# A nanobody interface with a DUF1850 protein

An aspartate lies among aromatic side chains at this site, a charged group in largely greasy company. It belongs to the target, a DUF1850 domain-containing protein from Pseudomonadota, and the binder is a 118-residue nanobody. All structures and binding changes here are computed, and none is measured in the lab.

Target sequence: MRIGKADRIRLLLVGSLWVGLLTGCAGSNQGPAAPSPWQLEIRRADQTLVAMVVLPPDGAWCMGWNHSVAGFPVRDCYGVADGVLRLESSHQPDFAAGLGHIEGRGRMESDGEGGYRILDINEPVPGNAYWLRVGASTVNHRILVETGDVSLSALAAGERVEVRLLGPLN

Starting nanobody: QVQLVESGGGLVQAGGSLRLSCAASGSTFGLWLMGWYRQAPGKQRDFLAVITYGGGTNYADSVKGRFTISRDNAKNTAYLQMNSLKVEDTAVYYCAAVEMGSYDFDYWGQGTQVTVSS

Predicted complex (target, then binder):
């Protein structure tokens, strides 16, 4: 009697509260850990979702890959300022044919090992999105964030995908 | 999926000017860099100028001060204003473009002939 009746009465009351909680979604939590307002959405041309990547609060992330010709681990790093996705820095080899130093595009410094960092680029990504031709496994296009890497080459090698920043109202 | 089409080439007297255009079409979203190259008969393709989406530029020393690259992002079109043309500028002029995440000129136009007569 003590366990059965008390548990049934508690279960009925909890059941009503649980129905309300279930319909209200646990996502209405009052915790202080607000999620980042920024995510990357990666979709194929047919709009099939490839990946959704949560970004830190400043929207910081990098695209890393092994340049197929140079064999260099290139890193293009992005951030969000005023709701706009911007290329902030690049780590690249000494590219020929005008791809290296570009006047008015950031500040170049040697990495001491034959590559260069271009800092303070601050170049907007139009529409907060761009098409990427995803390389093979040897290129290994990957999104680098604090929480871990997401290999696009593992998911969509040889395809064109749209990399799109989503904000709080997207 | 990106197509580049050059126009504005032709015959011009030495000391004259030409303006080349390069219109990009197709999946042009994310073309961060557009550039101009040229190739004279029997020579390798030479870099001339590049421009980023944000307006950063780089020029080959041989054309600095005579050539100006510009870009209309709303039209996905790059321009090369060529002033003080010399006979040595005679070549086929090519437009090229780079997507974000590449650093390879994967897209090239068909080229437009520029001929500078003395």
């Amino acid at each position: 009697m003590r366990i059965g009746k008390a548990d049934r009465i508690r279960l009925l009351l909890v059941g009503s509260l649980w129905v309300g909680l279930l319909t209200g979604c646990a996502g209405s939590n009052q915790g202080p850990a607000a999620p980042s307002p920024w995510q990357l959405e990666i979709r194929r041309a047919d709009q099939t979702l490839v990946a959704m990547v949560v970004l830190p609060p400043d929207g910081a992330w990098c695209m890393g890959w092994n340049h197929s010709v140079a064999g260099f681990p290139v890193r293009d790093c992005y951030g969000v300022a005023d709701g706009v996705l911007r290329l902030e820095s690049s780590h690249q080899p000494d590219f020929a044919a005008g791809l290296g130093h570009i006047e008015g595009r950031g500040r170049m410094e040697s990495d001491g090992e034959g590559g260069y960092r271009i800092l303070d680029i601050n170049e907007p990504v139009p529409g907060n999105a761009y098409w990427l031709r995803v390389g093979a496994s040897t290129v290994n296009h990957r999104i680098l964030v604090e929480t871990g890497d997401v290999s696009l080459s593992a998911l969509a090698a040889g395809e064109r995908v749209e990399v799109r920043l989503l904000g709080p109202l997207n | 999926q990106v197509q580049l089409v050059e126009s504005g080439g032709g015959l011009v007297q030495a000391g004259g000017s030409l303006r080349l255009s390069c219109a990009a079409s197709g999946s042009t979203f994310g073309l961060w860099l557009m550039g101009w190259y040229r190739q004279a008969p029997g020579k390798q393709r030479d870099f001339l100028a590049v421009i980023t989406y944000g307006g950063g530029t780089n020029y080959a020393d041989s054309v600095k001060g005579r050539f100006t690259i510009s870009r209309d992002n709303a039209k996905n079109t790059a321009y090369l204003q060529m002033n003080s043309l010399k006979v040595e500028d005679t070549a086929v002029y090519y437009c090229a473009a780079v997507e974000m995440g590449s650093y390879d000129f994967d897209y090239w136009g068909q080229g437009t002939q520029v001929t500078v007569s003395s």

Numbering runs sequentially along each chain and follows no antibody scheme. Swaps are always in the binder, and each variant is compared with the baseline, the best design up to that point.

## CDR3 and the edge of CDR2

What follows from swapping M to P at position 100, where the CDR3 methionine rests against target Y78, V125 and Y130?

Predicted affinity increases, and this variant becomes the baseline. Proline keeps only the Y130 contact. Elsewhere, binder Y107 gains a hydrogen bond to target R160, while binder W32 loses its packing on target I102 and R105. The contacts do not readily explain the gain, though proline may help by stiffening the loop.

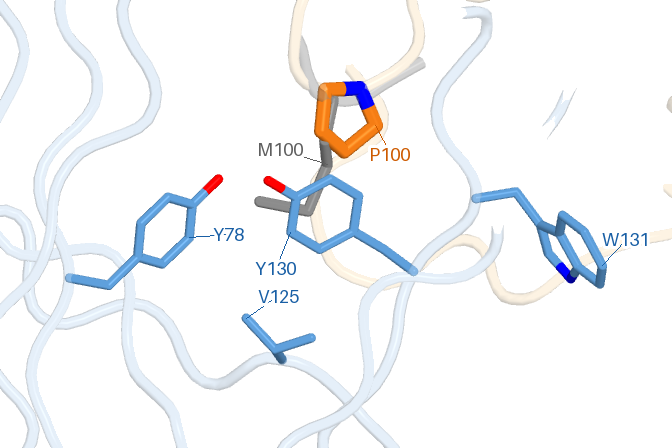
M to P at position 100 near target Y78, V125 and Y130, with the old side chain gray, the new one orange and target residues blue. Each close-up shows one of several predicted models, with close polar atoms joined by dashes; only those that persist from model to model count as bonds in the text.

In CDR2, a glycine grazes target I102, E103 and G104. How does G to R at position 56 fare?

The swap is predicted to weaken binding greatly and is dropped. The model cannot place the variant with confidence. Arginine may be too bulky here, or the turn may need a backbone shape that suits glycine.

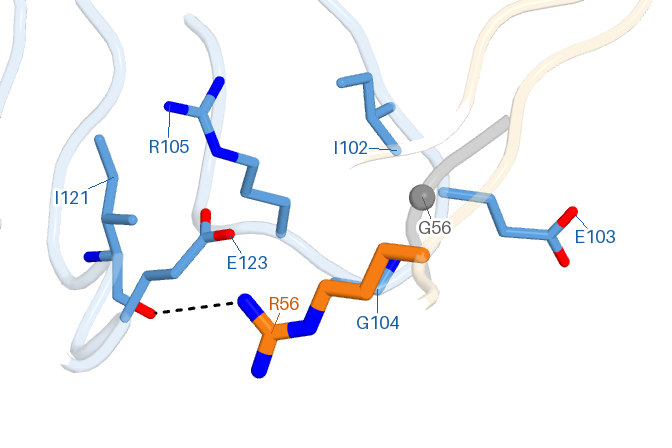
G to R at position 56, beside target I102, E103, G104 and R105.

What about G to Y at position 101, where the CDR3 backbone hydrogen-bonds to target H141?

Predicted affinity decreases sharply, so glycine stays. No reliable complex emerges. A backbone lying this close to the target plausibly leaves little room for a side chain.

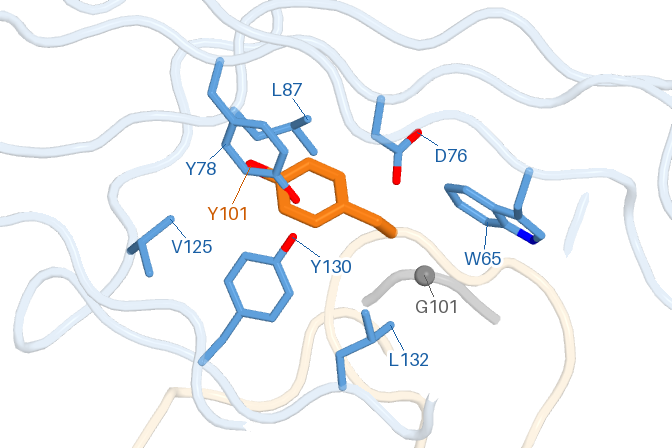
G to Y at position 101, laid onto the earlier pose near target W65, Y78, L87 and Y130.

The next residue bonds through its backbone to target H67. What does S to T at position 102 do?

Predicted affinity is essentially unchanged, and the baseline keeps serine. Threonine preserves the backbone bond, so its extra methyl seems to be tolerated. Binder G101 gains a backbone bond to target W65, while binder D104 loses its bond to target H67.

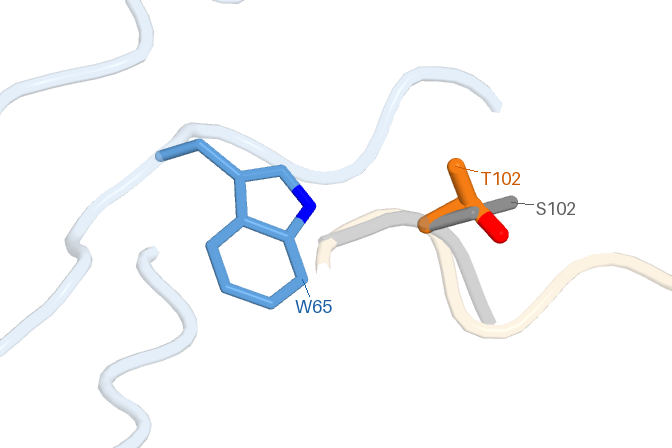
S to T at position 102, beside target W65.

## Around the target's Y78, D76 and E123

Suppose three swaps come together: W to Y at position 32, P to H at position 100 and S to T at position 102. The CDR1 tryptophan has no lasting contact, the proline touches target Y130, and the serine's backbone bonds to target H67. What results?

The variant is predicted to bind more tightly, and all three swaps enter the baseline. Binder Y32 lies against target L87 and hydrogen-bonds to R105 and E123. Binder H100 retains target Y130 and adds a hydrogen bond to Y78. Both rings combine a packing surface with polar atoms, which suits this mixed patch. Threonine makes little difference alone, so the rings probably matter more, but their shares cannot be separated.

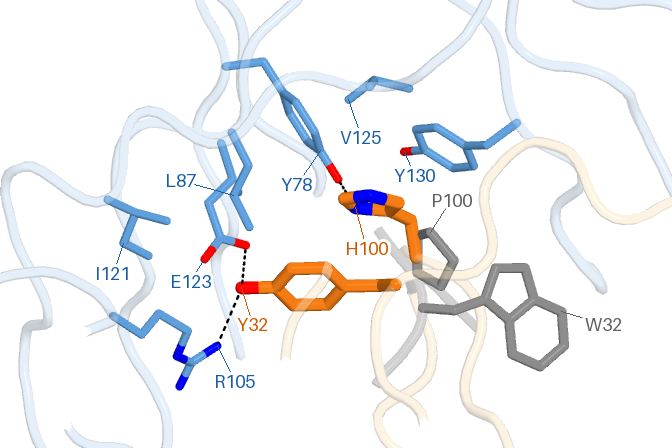
W to Y at position 32 and P to H at position 100, among target Y78, L87, R105, E123 and Y130.

Binder Y103 nestles against target W65, V74, D76 and F95, with side-chain hydrogen bonds to D76 and S90 and a backbone bond to H67. What is the effect of Y to F at position 103?

The predicted effect is strongly negative, and tyrosine remains. Phenylalanine keeps the backbone bond but moves against target L99 and I102, and binder residues 101, 102 and 104 lose hydrogen bonds. The hydroxyl apparently holds the ring in its pocket by pairing with the target's aspartate and serine, steadying the surrounding loop.

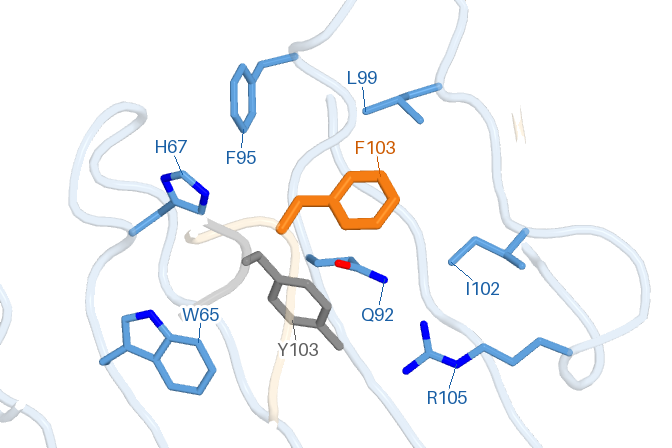
Y to F at position 103, with target W65, H67, F95, L99 and I102.

A CDR2 threonine touches target I102 and hydrogen-bonds to E123. How does T to G at position 52 compare?

Predicted affinity decreases, so the swap is set aside. Glycine only brushes those residues, and binder Y32 also loses its bond to target E123. Threonine seems to support a small polar network around that glutamate.

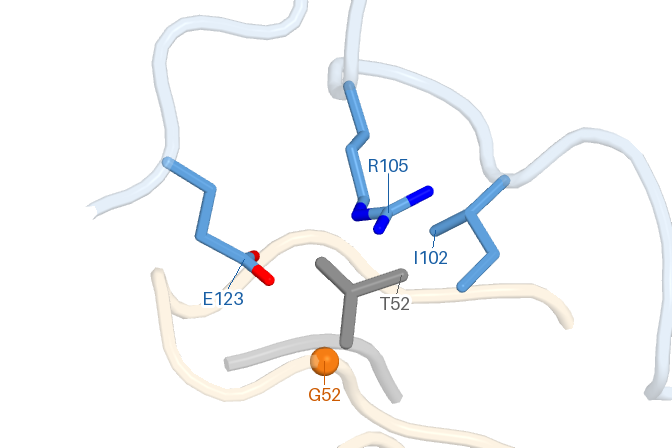
T to G at position 52, near target I102, R105 and E123.

What happens with H to N at position 100, where histidine bonds to target Y78 and leans on Y130?

This variant is predicted to bind far more weakly, and histidine is retained. Asparagine still touches target Y130 but bonds to the backbone of W131 instead of to Y78. The pose shifts, costing binder T52, N58 and G101 their hydrogen bonds. Since proline also manages without a bond to Y78, the likelier trouble is that the amide draws the loop toward a different partner.

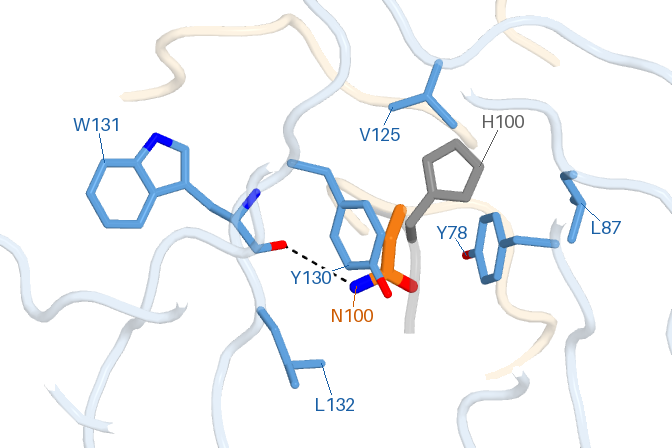
H to N at position 100, among target Y78, Y130 and W131.

Next door, a glutamate forms a salt bridge with target R160. Where does E to Y at position 99 lead?

Predicted affinity decreases steeply, and the baseline stands. Tyrosine settles against target W131, but the salt bridge goes, as do the bonds from binder T102 to target H67 and binder Y103 to target S90. Aromatic packing appears to be a poor substitute for the charge pair.

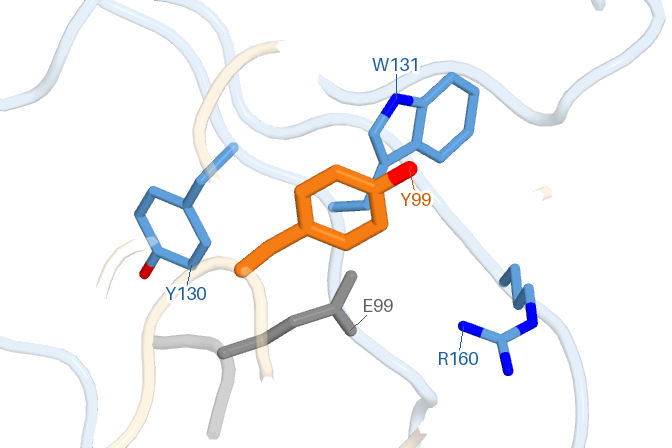
E to Y at position 99, beside target Y130, W131 and R160.

## CDR1 and the middle of CDR3

A CDR1 leucine meets target L99. What comes of L to I at position 33?

The swap is predicted to strengthen binding and joins the baseline. Isoleucine keeps that hydrophobic contact, and binder Y32 and Y103 now both pack against target R105. Branching closer to the backbone may help seat these tyrosines, which would make the benefit indirect.

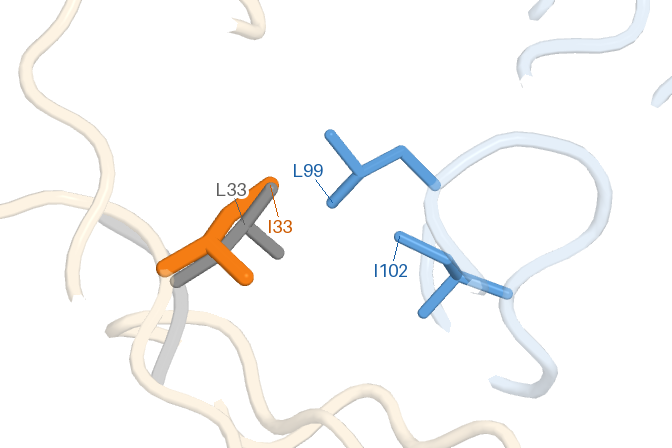
L to I at position 33, next to target L99 and I102.

The threonine in CDR3 holds target H67 through its backbone. What does T to G at position 102 bring?

The predicted effect is large and negative, so threonine stays. The binder's placement becomes uncertain. Serine and threonine both serve here, suggesting that a small side chain helps shape the loop and that glycine leaves it too loose.

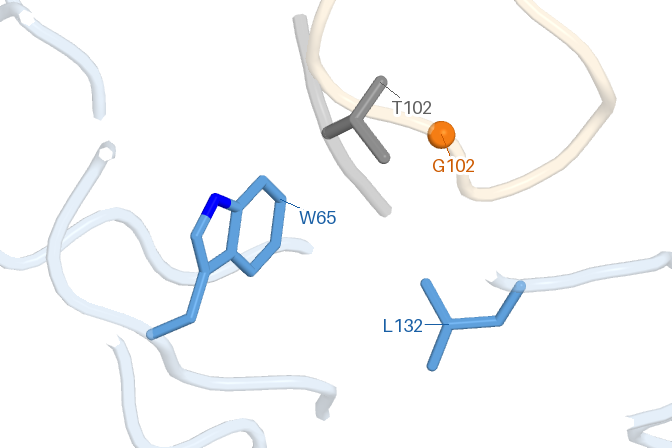
T to G at position 102, laid onto the earlier pose near target W65 and L132.

How does the loop respond to G to N at position 101, the residue whose backbone bonds to target H141?

Binding is predicted to weaken markedly, and glycine is kept. The pose moves, and asparagine reaches target L87, R105 and E123, while binder Y32 loses its hold on L87 and R105. The new residue seems to compete for that tyrosine's place. Together with the earlier tyrosine swap here, this suggests that the original pose has little space for a side chain.

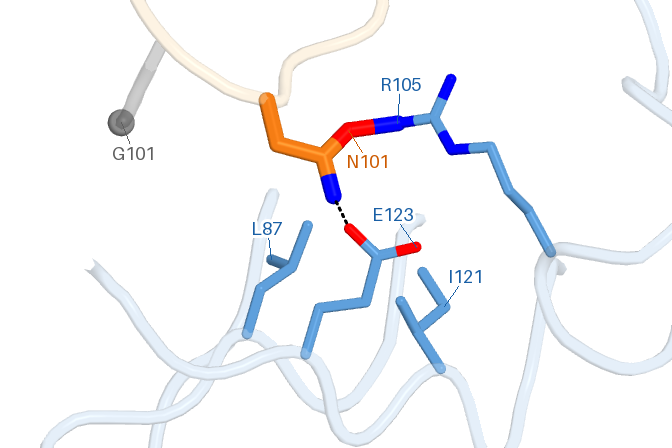
G to N at position 101, with the old binder laid onto the new pose near target L87, R105 and E123.

## Across the three CDRs

Consider S to R at position 27, T to I at position 52 and Y to K at position 103. The serine touches target W131 and bonds to R160 through its backbone, the threonine engages target I102, R105 and E123, and the tyrosine fills the pocket at target W65 and D76. What is their joint effect?

Predicted affinity decreases greatly, and none is adopted. Arginine only skims the target, and isoleucine packs without bonding to E123. Lysine leaves the pocket for a salt bridge with target D94, and binder Y32 loses its bonds to target R105 and E123. Vacating the pocket is a plausible cause, but this variant cannot apportion the loss.

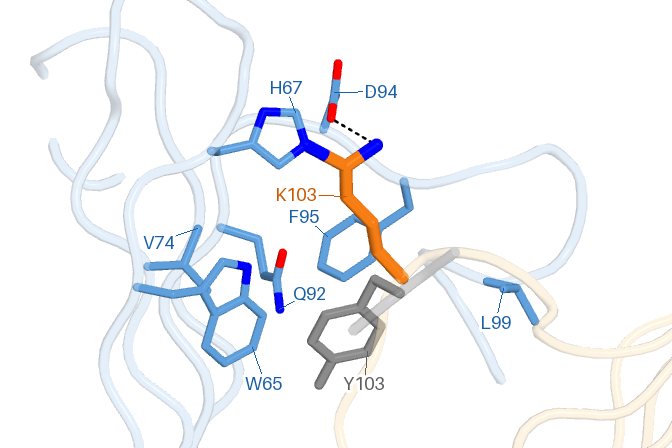
Y to K at position 103, with target W65, H67, Q92, D94 and F95.

What about F to L at position 29, G to A at position 30 and D to I at position 104? The phenylalanine lies on target W131, the glycine just reaches target A129 and Y130, and the aspartate hydrogen-bonds to target H67 and S68.

The combination is predicted to bind much more weakly and is discarded. With no trustworthy pose, the cause stays open. Isoleucine cannot make aspartate's side-chain bonds, but either CDR1 swap could also contribute.

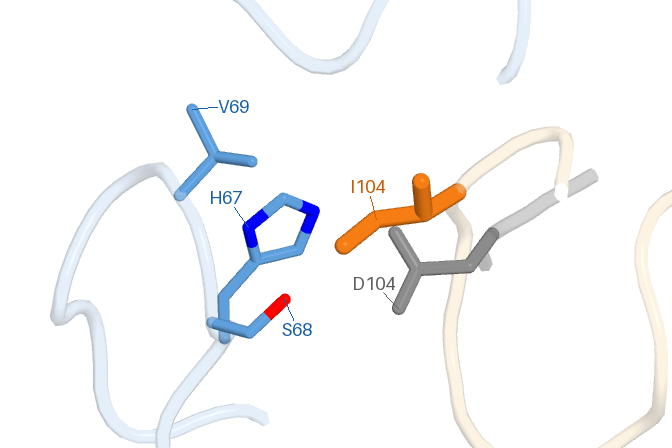
D to I at position 104, beside target H67, S68 and V69.

Late in CDR3, an aspartate sits at the fringe of target R133. What follows from D to S at position 106?

Predicted affinity holds about level, and the baseline keeps aspartate. Serine makes no persistent contact, and binder D104 loses its bond to target S68. The starting design has a salt bridge to R133, but it has faded in this baseline, so there is probably little to lose.

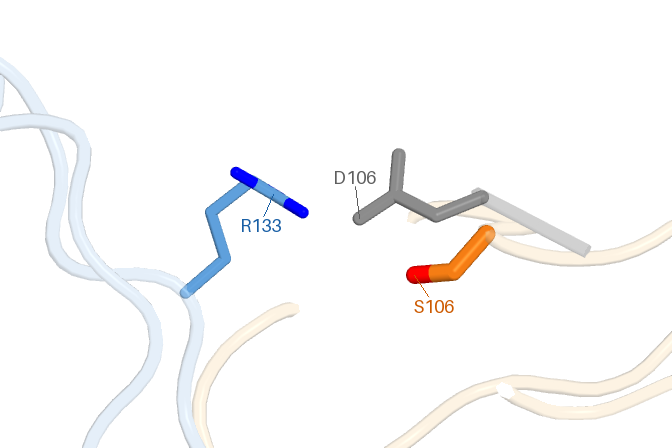
D to S at position 106, near target R133.

Binder Y32 packs against target L87, R105 and E123 and hydrogen-bonds to the last two. How does Y to M at position 32 fare?

The swap is predicted to weaken binding substantially, so tyrosine stays. Methionine finds no stable partner, and binder Y103 loses its packing on target R105. Like the original tryptophan, it lacks the hydroxyl that seems to suit this charged pair.

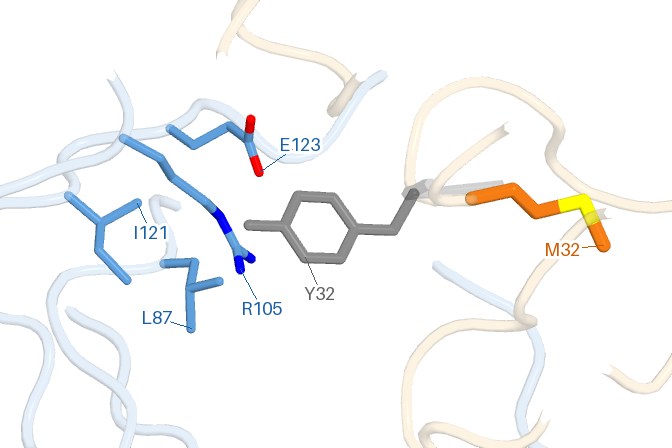
Y to M at position 32, among target L87, R105 and E123.

What does T to I at position 52 do alone, replacing a residue that touches target I102 and R105 and bonds to E123?

Predicted affinity decreases sharply, and threonine remains. Isoleucine preserves the packing but cannot bond to target E123, and binder G54 loses its backbone bond there too. Glycine and isoleucine both remove the hydroxyl. Isoleucine may cost more because it also crowds the carboxylate with hydrocarbon.

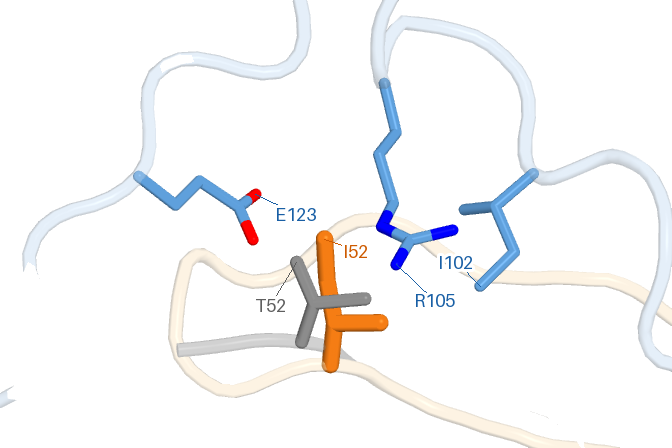
T to I at position 52, beside target I102, R105 and E123.

How do Y to L at position 53, Y to W at position 103 and D to P at position 104 work together? The CDR2 tyrosine covers target P124 and P126, the CDR3 tyrosine occupies the pocket at target D76, and the aspartate bonds to target H67 and S68.

The predicted effect is heavily negative, and the baseline is unchanged. The model settles on no dependable arrangement. Tryptophan lacks tyrosine's hydroxyl and proline restricts the backbone, but no single swap can be blamed.

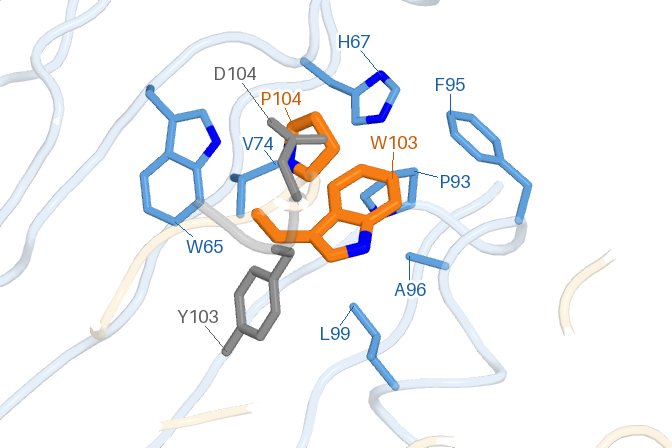
Y to W at position 103 and D to P at position 104, near target W65, H67, V74 and F95.

## What this target wants

The best design differs from the start by W to Y at position 32, L to I at position 33, M to H at position 100 and S to T at position 102. It is predicted to bind far more tightly, with a confidently modelled interface.

Final nanobody: QVQLVESGGGLVQAGGSLRLSCAASGSTFGLYIMGWYRQAPGKQRDFLAVITYGGGTNYADSVKGRFTISRDNAKNTAYLQMNSLKVEDTAVYYCAAVEHGTYDFDYWGQGTQVTVSS

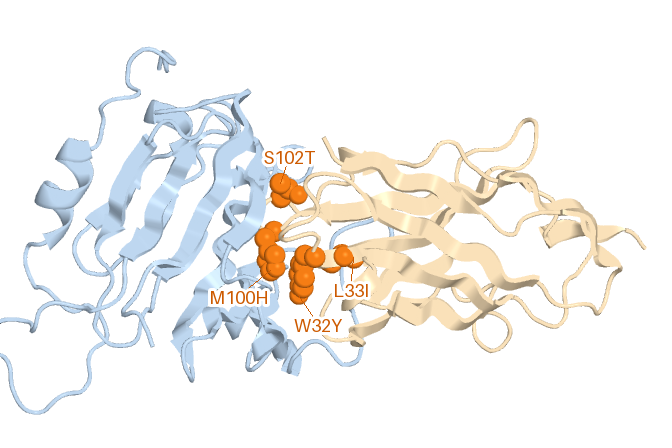
The final complex, with the target pale blue, the binder pale orange and the side chains that differ from the start as orange spheres.

The predictions favor side chains that both pack and hydrogen-bond. Binder position 103 wants tyrosine, with its ring against target W65 and F95 and its hydroxyl paired with D76 and S90. Target R105 and E123 are best met by tyrosine at binder position 32 and threonine at 52. Histidine at binder position 100 suits target Y78 and Y130, although proline also serves. Glutamate at binder position 99 pairs with target R160, and isoleucine at 33 is preferred to leucine against target L99.

Loop shape appears to matter too: the predictions favor glycine at binder positions 56 and 101 and serine or threonine at 102, while 106 tolerates serine. They argue against adding side chains at those glycines, putting asparagine at 100 or glycine at 102, and trading the interface's hydroxyls or its salt bridge for packing alone.